# Editing a minibinder against a short-chain dehydrogenase

A phenylalanine sat at the heart of this site, on a strand of a short-chain dehydrogenase from Nautiliaceae. A 70-residue minibinder was modelled around it. None of these binders was made or assayed, so every structure and outcome here is a prediction.

Target: MKILLTGASSGIGKAIKETLRDYEIITLCRNCDEKIDFNNINVLKNLKIDDVYGIIHNSGIGYFGQFEDIGTDKIQEMINVNFLAPMILTKNHLKDIKKNRGFIINISSTSAIHPARQGVVYGATKAALRHFGTSLFEEVRKSGVKVCTILPDMTLTNFHKNTYFKPSSDELAHIKPEDIAKIVKDIIEAPKNIVMHEVVIKPQIFKLDKK

Starting binder: SEELRRKVKVTLTDKRLIINVDLGDHRFQFVFKAGTDEEEIIEVMMLPQLSPAIIATAIDMVEAARRARS

This is the structural model for those sequences.
């Protein structure tokens, strides 16, 4: 059973690939198993991989700053990469995913439900991806397809004050890529009667280090 | 590390501070006013895709760029 994974080269995507190493993972990126630029929608329209069981949408880009300073080409690129490409990739494979009673997993952000600082467009694309998942699930749930969105909370809880950086000794204040990858595996392997449709992930404690 | 510094580019002008982070399949650009304090920069850069080490590296490079222009 084939799983498509976007954004596999570092961070969360790398951890997902390693955690799911017992599955057939096909990576999609510029320098991946399937070479593609998600800003090139015309090429994506024709991408079809046979007998796909599931898709994990993890690719993304972000341009942050005052909204009036974000170029229209950057707005278009964020929409293409973060939202339109996941929809087209899903569209191209949904028939096989339904046949396989498979899954679709969106790696979003709490920026989808709370304003992202200086990230008006980025947050909008993450909210759009989240809503796409909710709507698609209602359409395909009778076919046995799981549609799930993971919303990691990466606010101040993953960062210390900037005058001295080192890994925190307090592991309760961190969410690691491996923690998210484990949840992805749990979602895929959940009993047939259960869909973990939206999962907000927060660190156990909120901690700011002072110098 | 030099590995992390290769993923980050800082551009500082009289008006703007621009931080680019290229993780291959994830790319981020942050545009600030040149004098934006480091706490605000960190708060904006707090994304699930950006490790604390990447953010720390970016801040070190901002400090270096500011010293070079002073």
């Amino acid at each position: 059973m084939k799983i498509l994974l976007t954004g596999a080269s570092s961070g969360i995507g790398k951890a997902i690939k390693e955690t799911l190493r017992d599955y057939e993972i096909i990576t999609l990126c510029r320098n991946c198993d399937e070479k593609i630029d998600f800003n090139n929608i015309n090429v994506l329209k024709n991408l079809k991989i046979d007998d796909v069981y599931g898709i994990i949408h993890n690719s993304g880009i972000g341009y942050f700053g005052q909204f009036e300073d974000i170029g229209t080409d950057k707005i278009q690129e964020m929409i293409n990469v973060n939202f339109l490409a996941p929809m087209i990739l899903t569209k191209n494979h949904l028939k096989d995913i339904k046949k396989n009673r498979g899954f679709i997993i969106n790696i979003s952000s709490t920026s989808a439900i709370h304003p992202a600082r200086q990230g008006v467009v980025y947050g909008a694309t993450k909210a759009a991806l989240r809503h796409f998942g909710t709507s698609l699930f209602e359409e395909v749930r009778k076919s046995g397809v799981k549609v799930c969105t993971i919303l990691p909370d990466m606010t101040l809880t993953n960062f210390h004050k900037n005058t001295y950086f080192k890994p925190s000794s307090d592991e309760l204040a961190h969410i690691k890529p491996e923690d998210i990858a484990k949840i992805v595996k749990d979602i895929i392997e959940a009993p047939k009667n259960i869909v973990m449709h939206e999962v907000v992930i927060k660190p156990q404690i909120f901690k700011l280090d002072k110098k | 590390s030099e590995e992390l510094r290769r993923k980050v580019k800082v551009t500082l002008t009289d008006k703007r501070l621009i931080i680019n982070v290229d993780l291959g399949d994830h790319r981020f650009q942050f545009v600030f006013k040149a004098g934006t304090d480091e706490e605000e920069i960190i708060e904006v850069m707090m994304l699930p895709q950006l490790s604390p080490a990447i953010i720390a590296t970016a801040i070190d490079m901002v400090e270096a760029a500011r010293r070079a222009r002073s």

That residue, the target's Phe64, touched the binder's Phe30, Val44 and Leu47. The binder's third strand paired with the target backbone at Gly62 and Phe64, and the preceding loop reached the target's Ser9. Each candidate was made from the best design so far, the parent, and compared with it.

## D25Y and V44F

The predicted binding call for D25Y with V44F was a loss. In the binder's loop, Asp25 had hydrogen-bonded to the target's Ala8 and Ser9, while Val44, in the second helix, had rested against Phe64, Arg117 and Gln118. Aromatic rings may have crowded either spot, but the candidate could not be placed reliably.

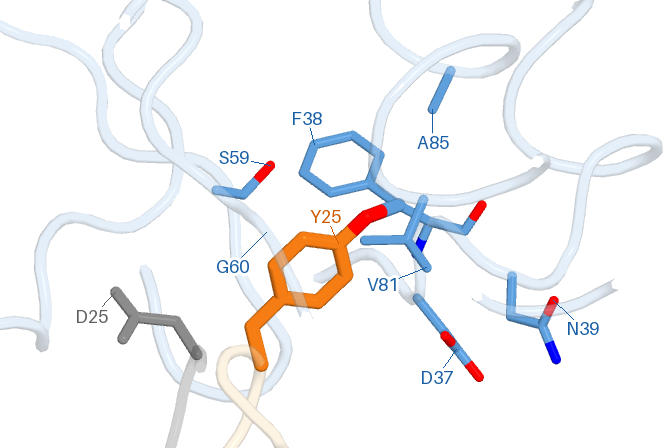
D25Y near the target's Ser59 and Gly60, with the old side chain gray, the new one orange and target residues blue. Here and below, any dashes link polar atoms that lie close in one sampled model; the text counts only contacts that most of the models share.

## F28I and E40F

Modeling suggested that, upon F28I and E40F, the binder lost affinity. Phe28, on the third strand, had covered the target's Ile61, Gly62 and Tyr122, and Glu40, in the second helix, had hydrogen-bonded to Gln118. The edits removed a broad ring and a polar partner, but without a dependable pose neither could be blamed.

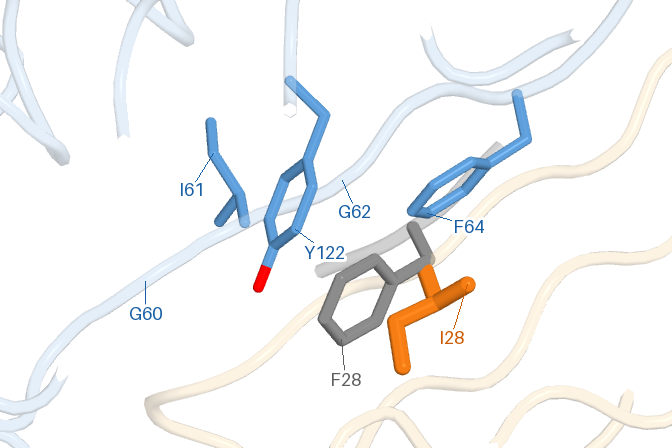
F28I beside the target's Ile61, Phe64 and Tyr122.

## H26N

With H26N introduced, we saw steady predicted binding. The loop's His26 had lain along the target's Gly7 and Asn58 to Gly60, hydrogen-bonding to the Asn58 backbone. Asparagine bonded to the Gly60 backbone instead, apparently an even trade, and the parent stayed.

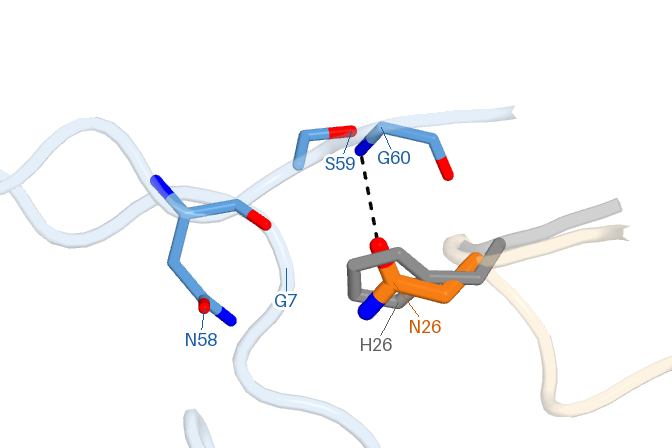
H26N beside the target's Asn58, Ser59 and Gly60.

## I55M

I55M was flagged as a possible no-op for predicted affinity. Neither side chain at this third-helix position made lasting contact with the target, which probably explains the indifference. The edit was not kept.

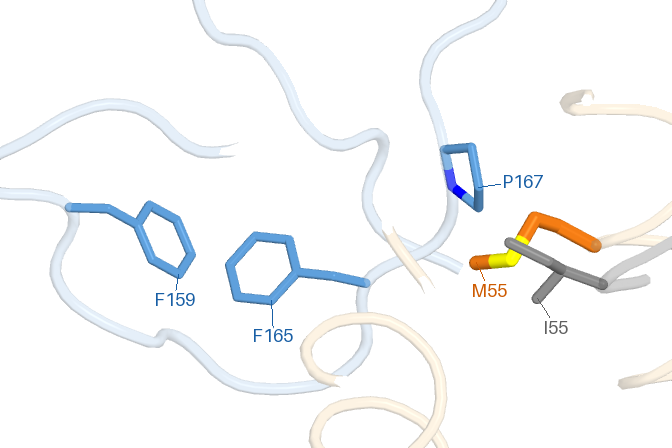
I55M with the target's Phe159, Phe165 and Pro167.

## E38N and A56E

After E38N and A56E, the binder was predicted to hold on about as tightly as the parent. Both helical positions had been clear of the target. Asn38 now grazed its Thr163, and Glu56 brushed Lys166, Pro167 and Lys211. Even a new salt bridge from the binder's Asp60 to Lys211 brought no net benefit, and the parent stayed.

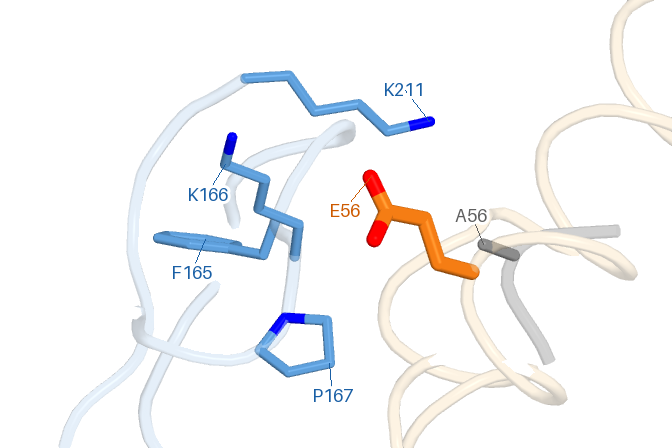
A56E near the target's Lys166, Pro167 and Lys211.

## L47Y and P52F

The binder bearing L47Y and P52F was predicted to stick far better than the parent. In the second helix, Tyr47 kept leucine's contact with the target's Phe64, reached Ala116 and made a backbone hydrogen bond to Ser109. In the third helix, Pro52 had made no lasting contact, whereas Phe52 settled against Pro167 and His174. The binder's Pro48 also shifted onto Phe64 and Tyr122. More buried nonpolar surface was a plausible cause, and both edits were carried forward.

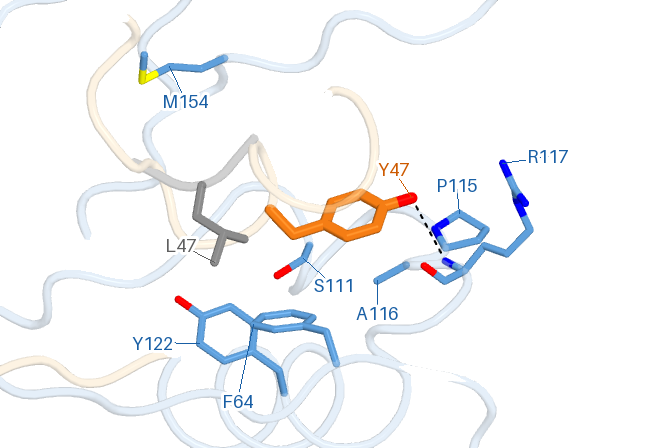
L47Y among the target's Phe64, Ala116 and Tyr122.

## D37S and Y47L

The computed binding call for D37S with Y47L was a gain. Loop position 37 stayed off the target before and after. The restored Leu47 kept tyrosine's contacts and added a backbone hydrogen bond to the target's Ser111, while the binder's Phe28 reached Phe64. Tyrosine thus seemed dispensable, although the credit could not be divided between the edits. This became the parent.

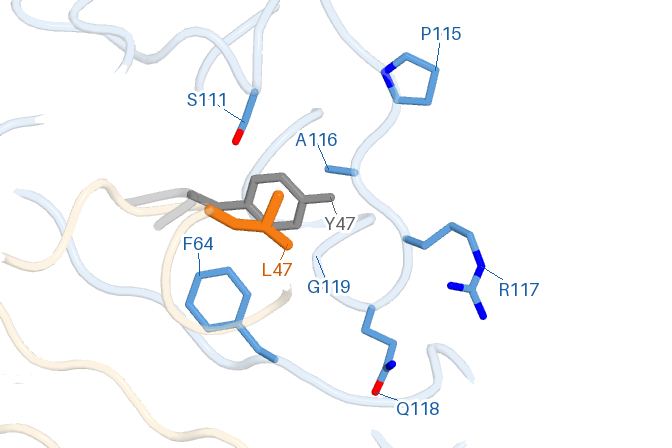
Y47L beside the target's Phe64, Ser111 and Ala116.

## R27T and P48I

Modeling suggested that, upon R27T and P48I, the binder lost much of its affinity. Arg27, on the paired strand, had touched the target's Ile61 and formed a salt bridge with Glu77. The loop's Pro48 had nestled against Phe64 and Tyr122. Threonine cannot supply that charge, and isoleucine lacks proline's rigid ring, but no trustworthy pose emerged to test either explanation.

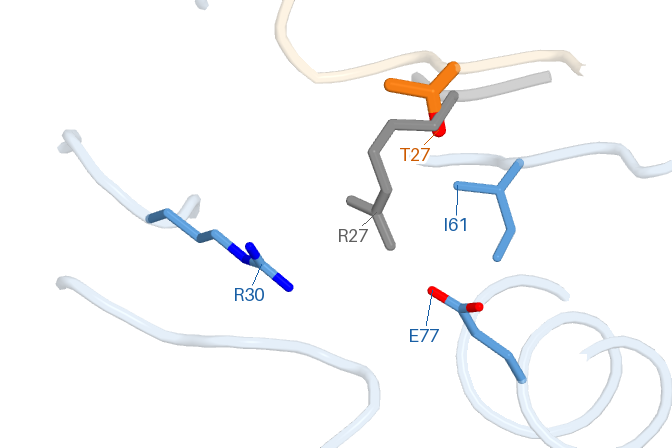
R27T with the target's Arg30, Ile61 and Glu77.

## D25Y

Introducing D25Y alone gave looser predicted binding. Tyrosine lay against the target's Cys29 and Arg30 and bonded to the backbone of Arg30 and Ile36, abandoning aspartate's bonds to Ala8 and Ser9. Glycine-rich loops like this stretch of the target often cradle negative groups, which may be why the ring was a poor substitute.

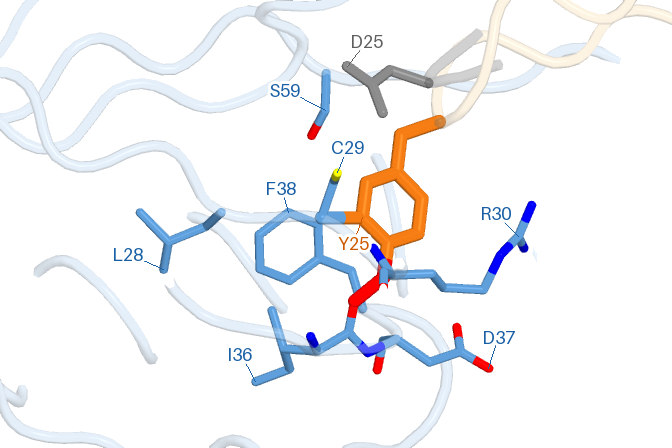
D25Y near the target's Cys29, Arg30 and Ile36.

## V44Y and L47D

V44Y with L47D was flagged for a possible large loss of predicted affinity. Tyr44 touched the target's Arg117 and Gln118 but gave up Phe64. Asp47 hydrogen-bonded to Tyr122, forfeiting leucine's packing and backbone bonds. The binder's Pro48 also left Phe64. Stripping nonpolar cover from that ring and placing a charge nearby probably both hurt.

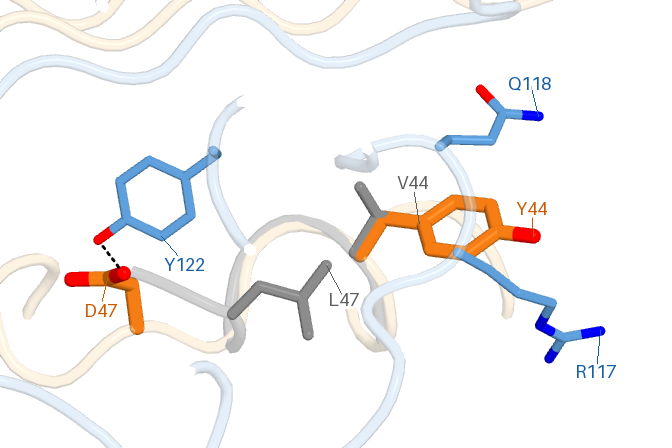
L47D and V44Y near the target's Arg117, Gln118 and Tyr122, with the old binder laid onto the new pose.

## H26E

After H26E, the binder was expected to hold on about as tightly as the parent. Glutamate only skimmed the target's Asn58 to Gly60 and lost histidine's hydrogen bond, while the binder's Phe28 picked up Gly60. Histidine seemed replaceable here, but the edit was not kept.

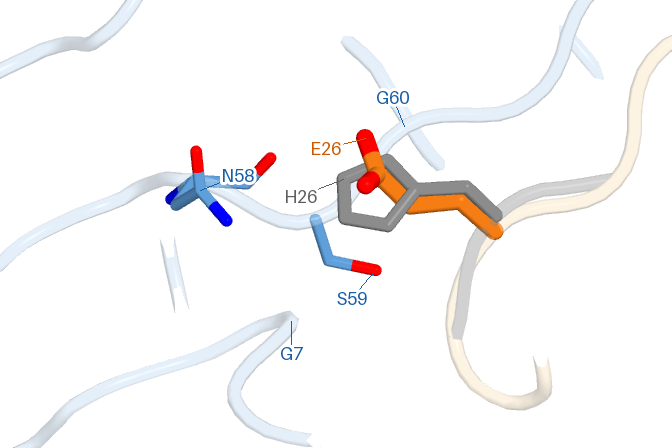
H26E beside the target's Asn58, Ser59 and Gly60.

## H26Q and F52P

The binder bearing H26Q and F52P was predicted to stick far worse than the parent. Gln26 preserved the bond to the target's Asn58 backbone. Phe52, which in this parent lay against Met154, Leu156, Phe159 and Leu208, gave way to a proline with no lasting contact. The binder's Leu47 also lost its backbone bonds. Since position 26 had tolerated other edits, losing the ring was the likelier cause.

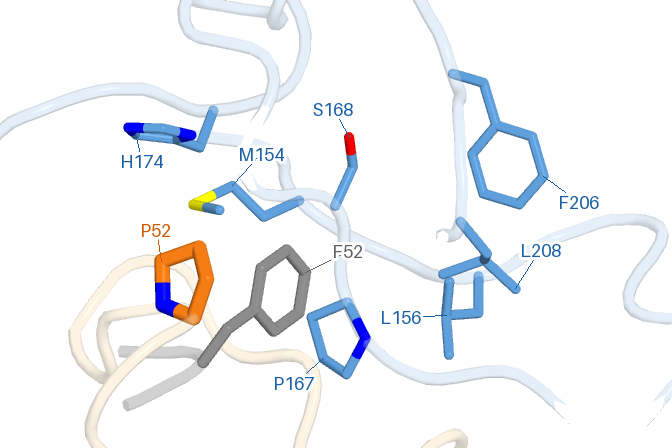
F52P with the target's Met154, Leu156 and Leu208.

## D25N and V44L

The predicted binding call for D25N with V44L was a large loss. Both new residues kept the old contacts, so those did not explain it. Elsewhere, the binder lost links from Phe28 to the target's Phe64, from Glu40 to Gln118 and from Leu47 to Ser111. The missing charge at 25 or extra bulk at 44 may have been responsible.

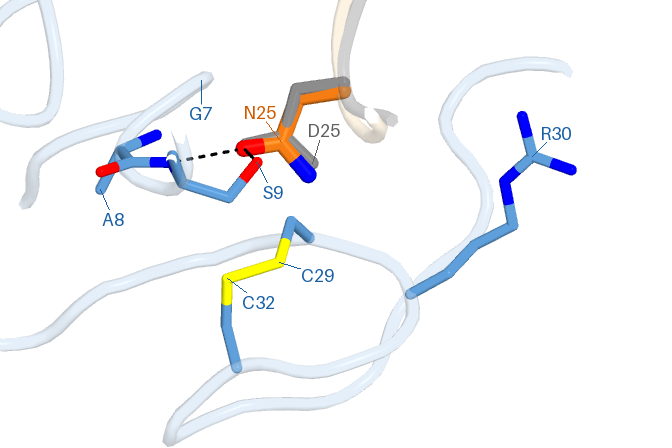
D25N beside the target's Gly7, Ala8 and Ser9.

## Q49N

Modeling suggested that, upon Q49N, the binder gained affinity. The loop's Gln49 had only brushed the target around Ser109 and Pro152. Asparagine, one carbon shorter, fitted against Ile12 and Pro152 and hydrogen-bonded to the Ser108 backbone. The shorter reach seemed to seat the amide better, and the edit was carried forward.

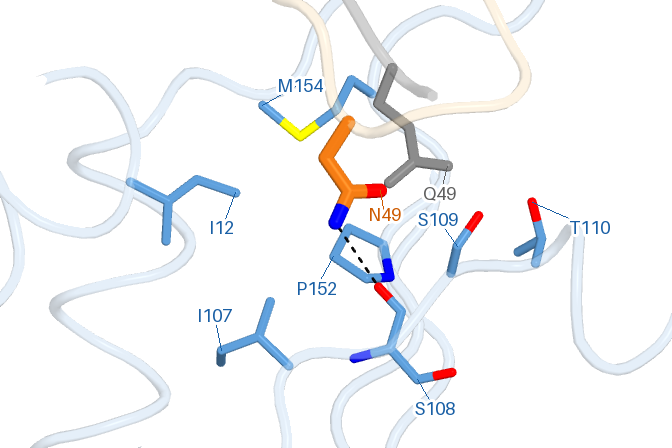
Q49N among the target's Ile12, Ser108 and Pro152.

## H26N on the current parent

With H26N introduced here, we saw tighter predicted binding. Asn26 retained histidine's bond to the target's Asn58 backbone and its contact with Ser59, while the binder's Asp25 gained a backbone bond to Ser59. The smaller residue may have let the loop settle closer. The same edit had been neutral earlier, so its value apparently depended on the rest of the binder. It was kept.

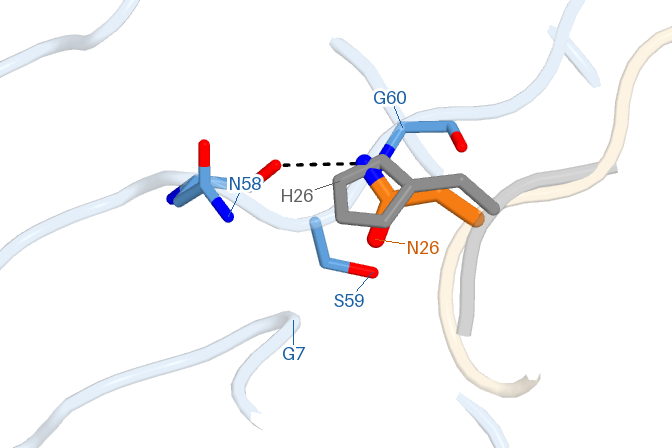
H26N beside the target's Gly7, Asn58 and Ser59.

## D25E and L47F

D25E with L47F was flagged as a possible no-op for predicted affinity. Glu25 kept the charge and the bonds to the target's Ala8 and Ser9, but lost the one to Ser59. Phe47 still covered Phe64 and Ala116 and reached Tyr122, though its backbone bond to Ser111 disappeared. These conservative swaps seemed to balance out, and the parent stayed.

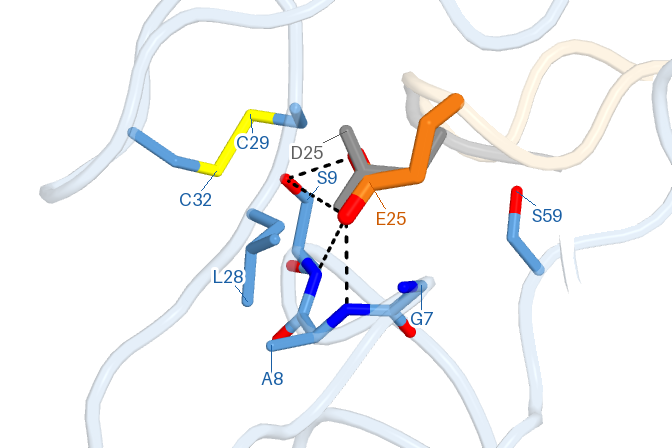
D25E beside the target's Gly7, Ala8 and Ser9.

## What this target wants

The best design carried H26N, D37S, Q49N and P52F. It was predicted to bind far better than the starting binder, with a confidently modelled interface.

Final binder: SEELRRKVKVTLTDKRLIINVDLGDNRFQFVFKAGTSEEEIIEVMMLPNLSFAIIATAIDMVEAARRARS

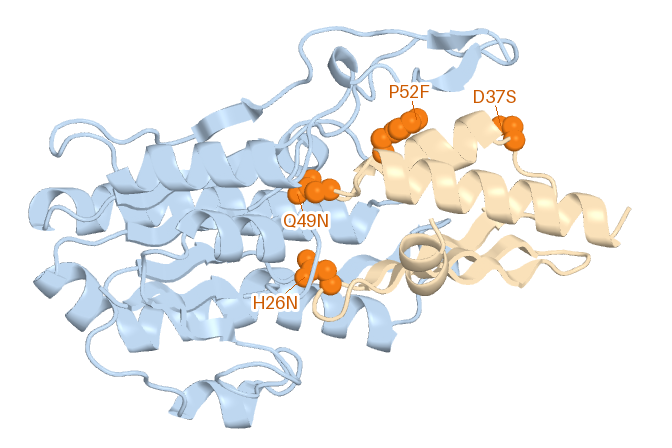
The final complex, with the target pale blue, the binder pale orange and side chains that differ from the start as orange spheres.

The predictions favored a binder that paired its third strand with the target and surrounded Phe64 with nonpolar side chains: Phe28, Phe30, Val44, Leu47 and Pro48. Position 47 also accommodated aromatic rings. An aromatic at 52 appeared valuable, finishing against the target's Pro167 and His174.

In the binder's loops, the predictions favored an acidic residue at 25, facing the target's Ala8 and Ser9, and short amides at 26 and 49 that bonded to the target backbone. Arg27 and Glu40 supplied polar links to the target's Glu77 and Gln118.

The clearest thing to avoid was tyrosine at 25. Larger residues at 44, aspartate at 47, a return to proline at 52 and replacements of Arg27, Phe28, Glu40 or Pro48 all accompanied predicted losses, though only in paired edits. Edits at the fringe, at 38, 55 and 56, made no appreciable difference to predicted binding.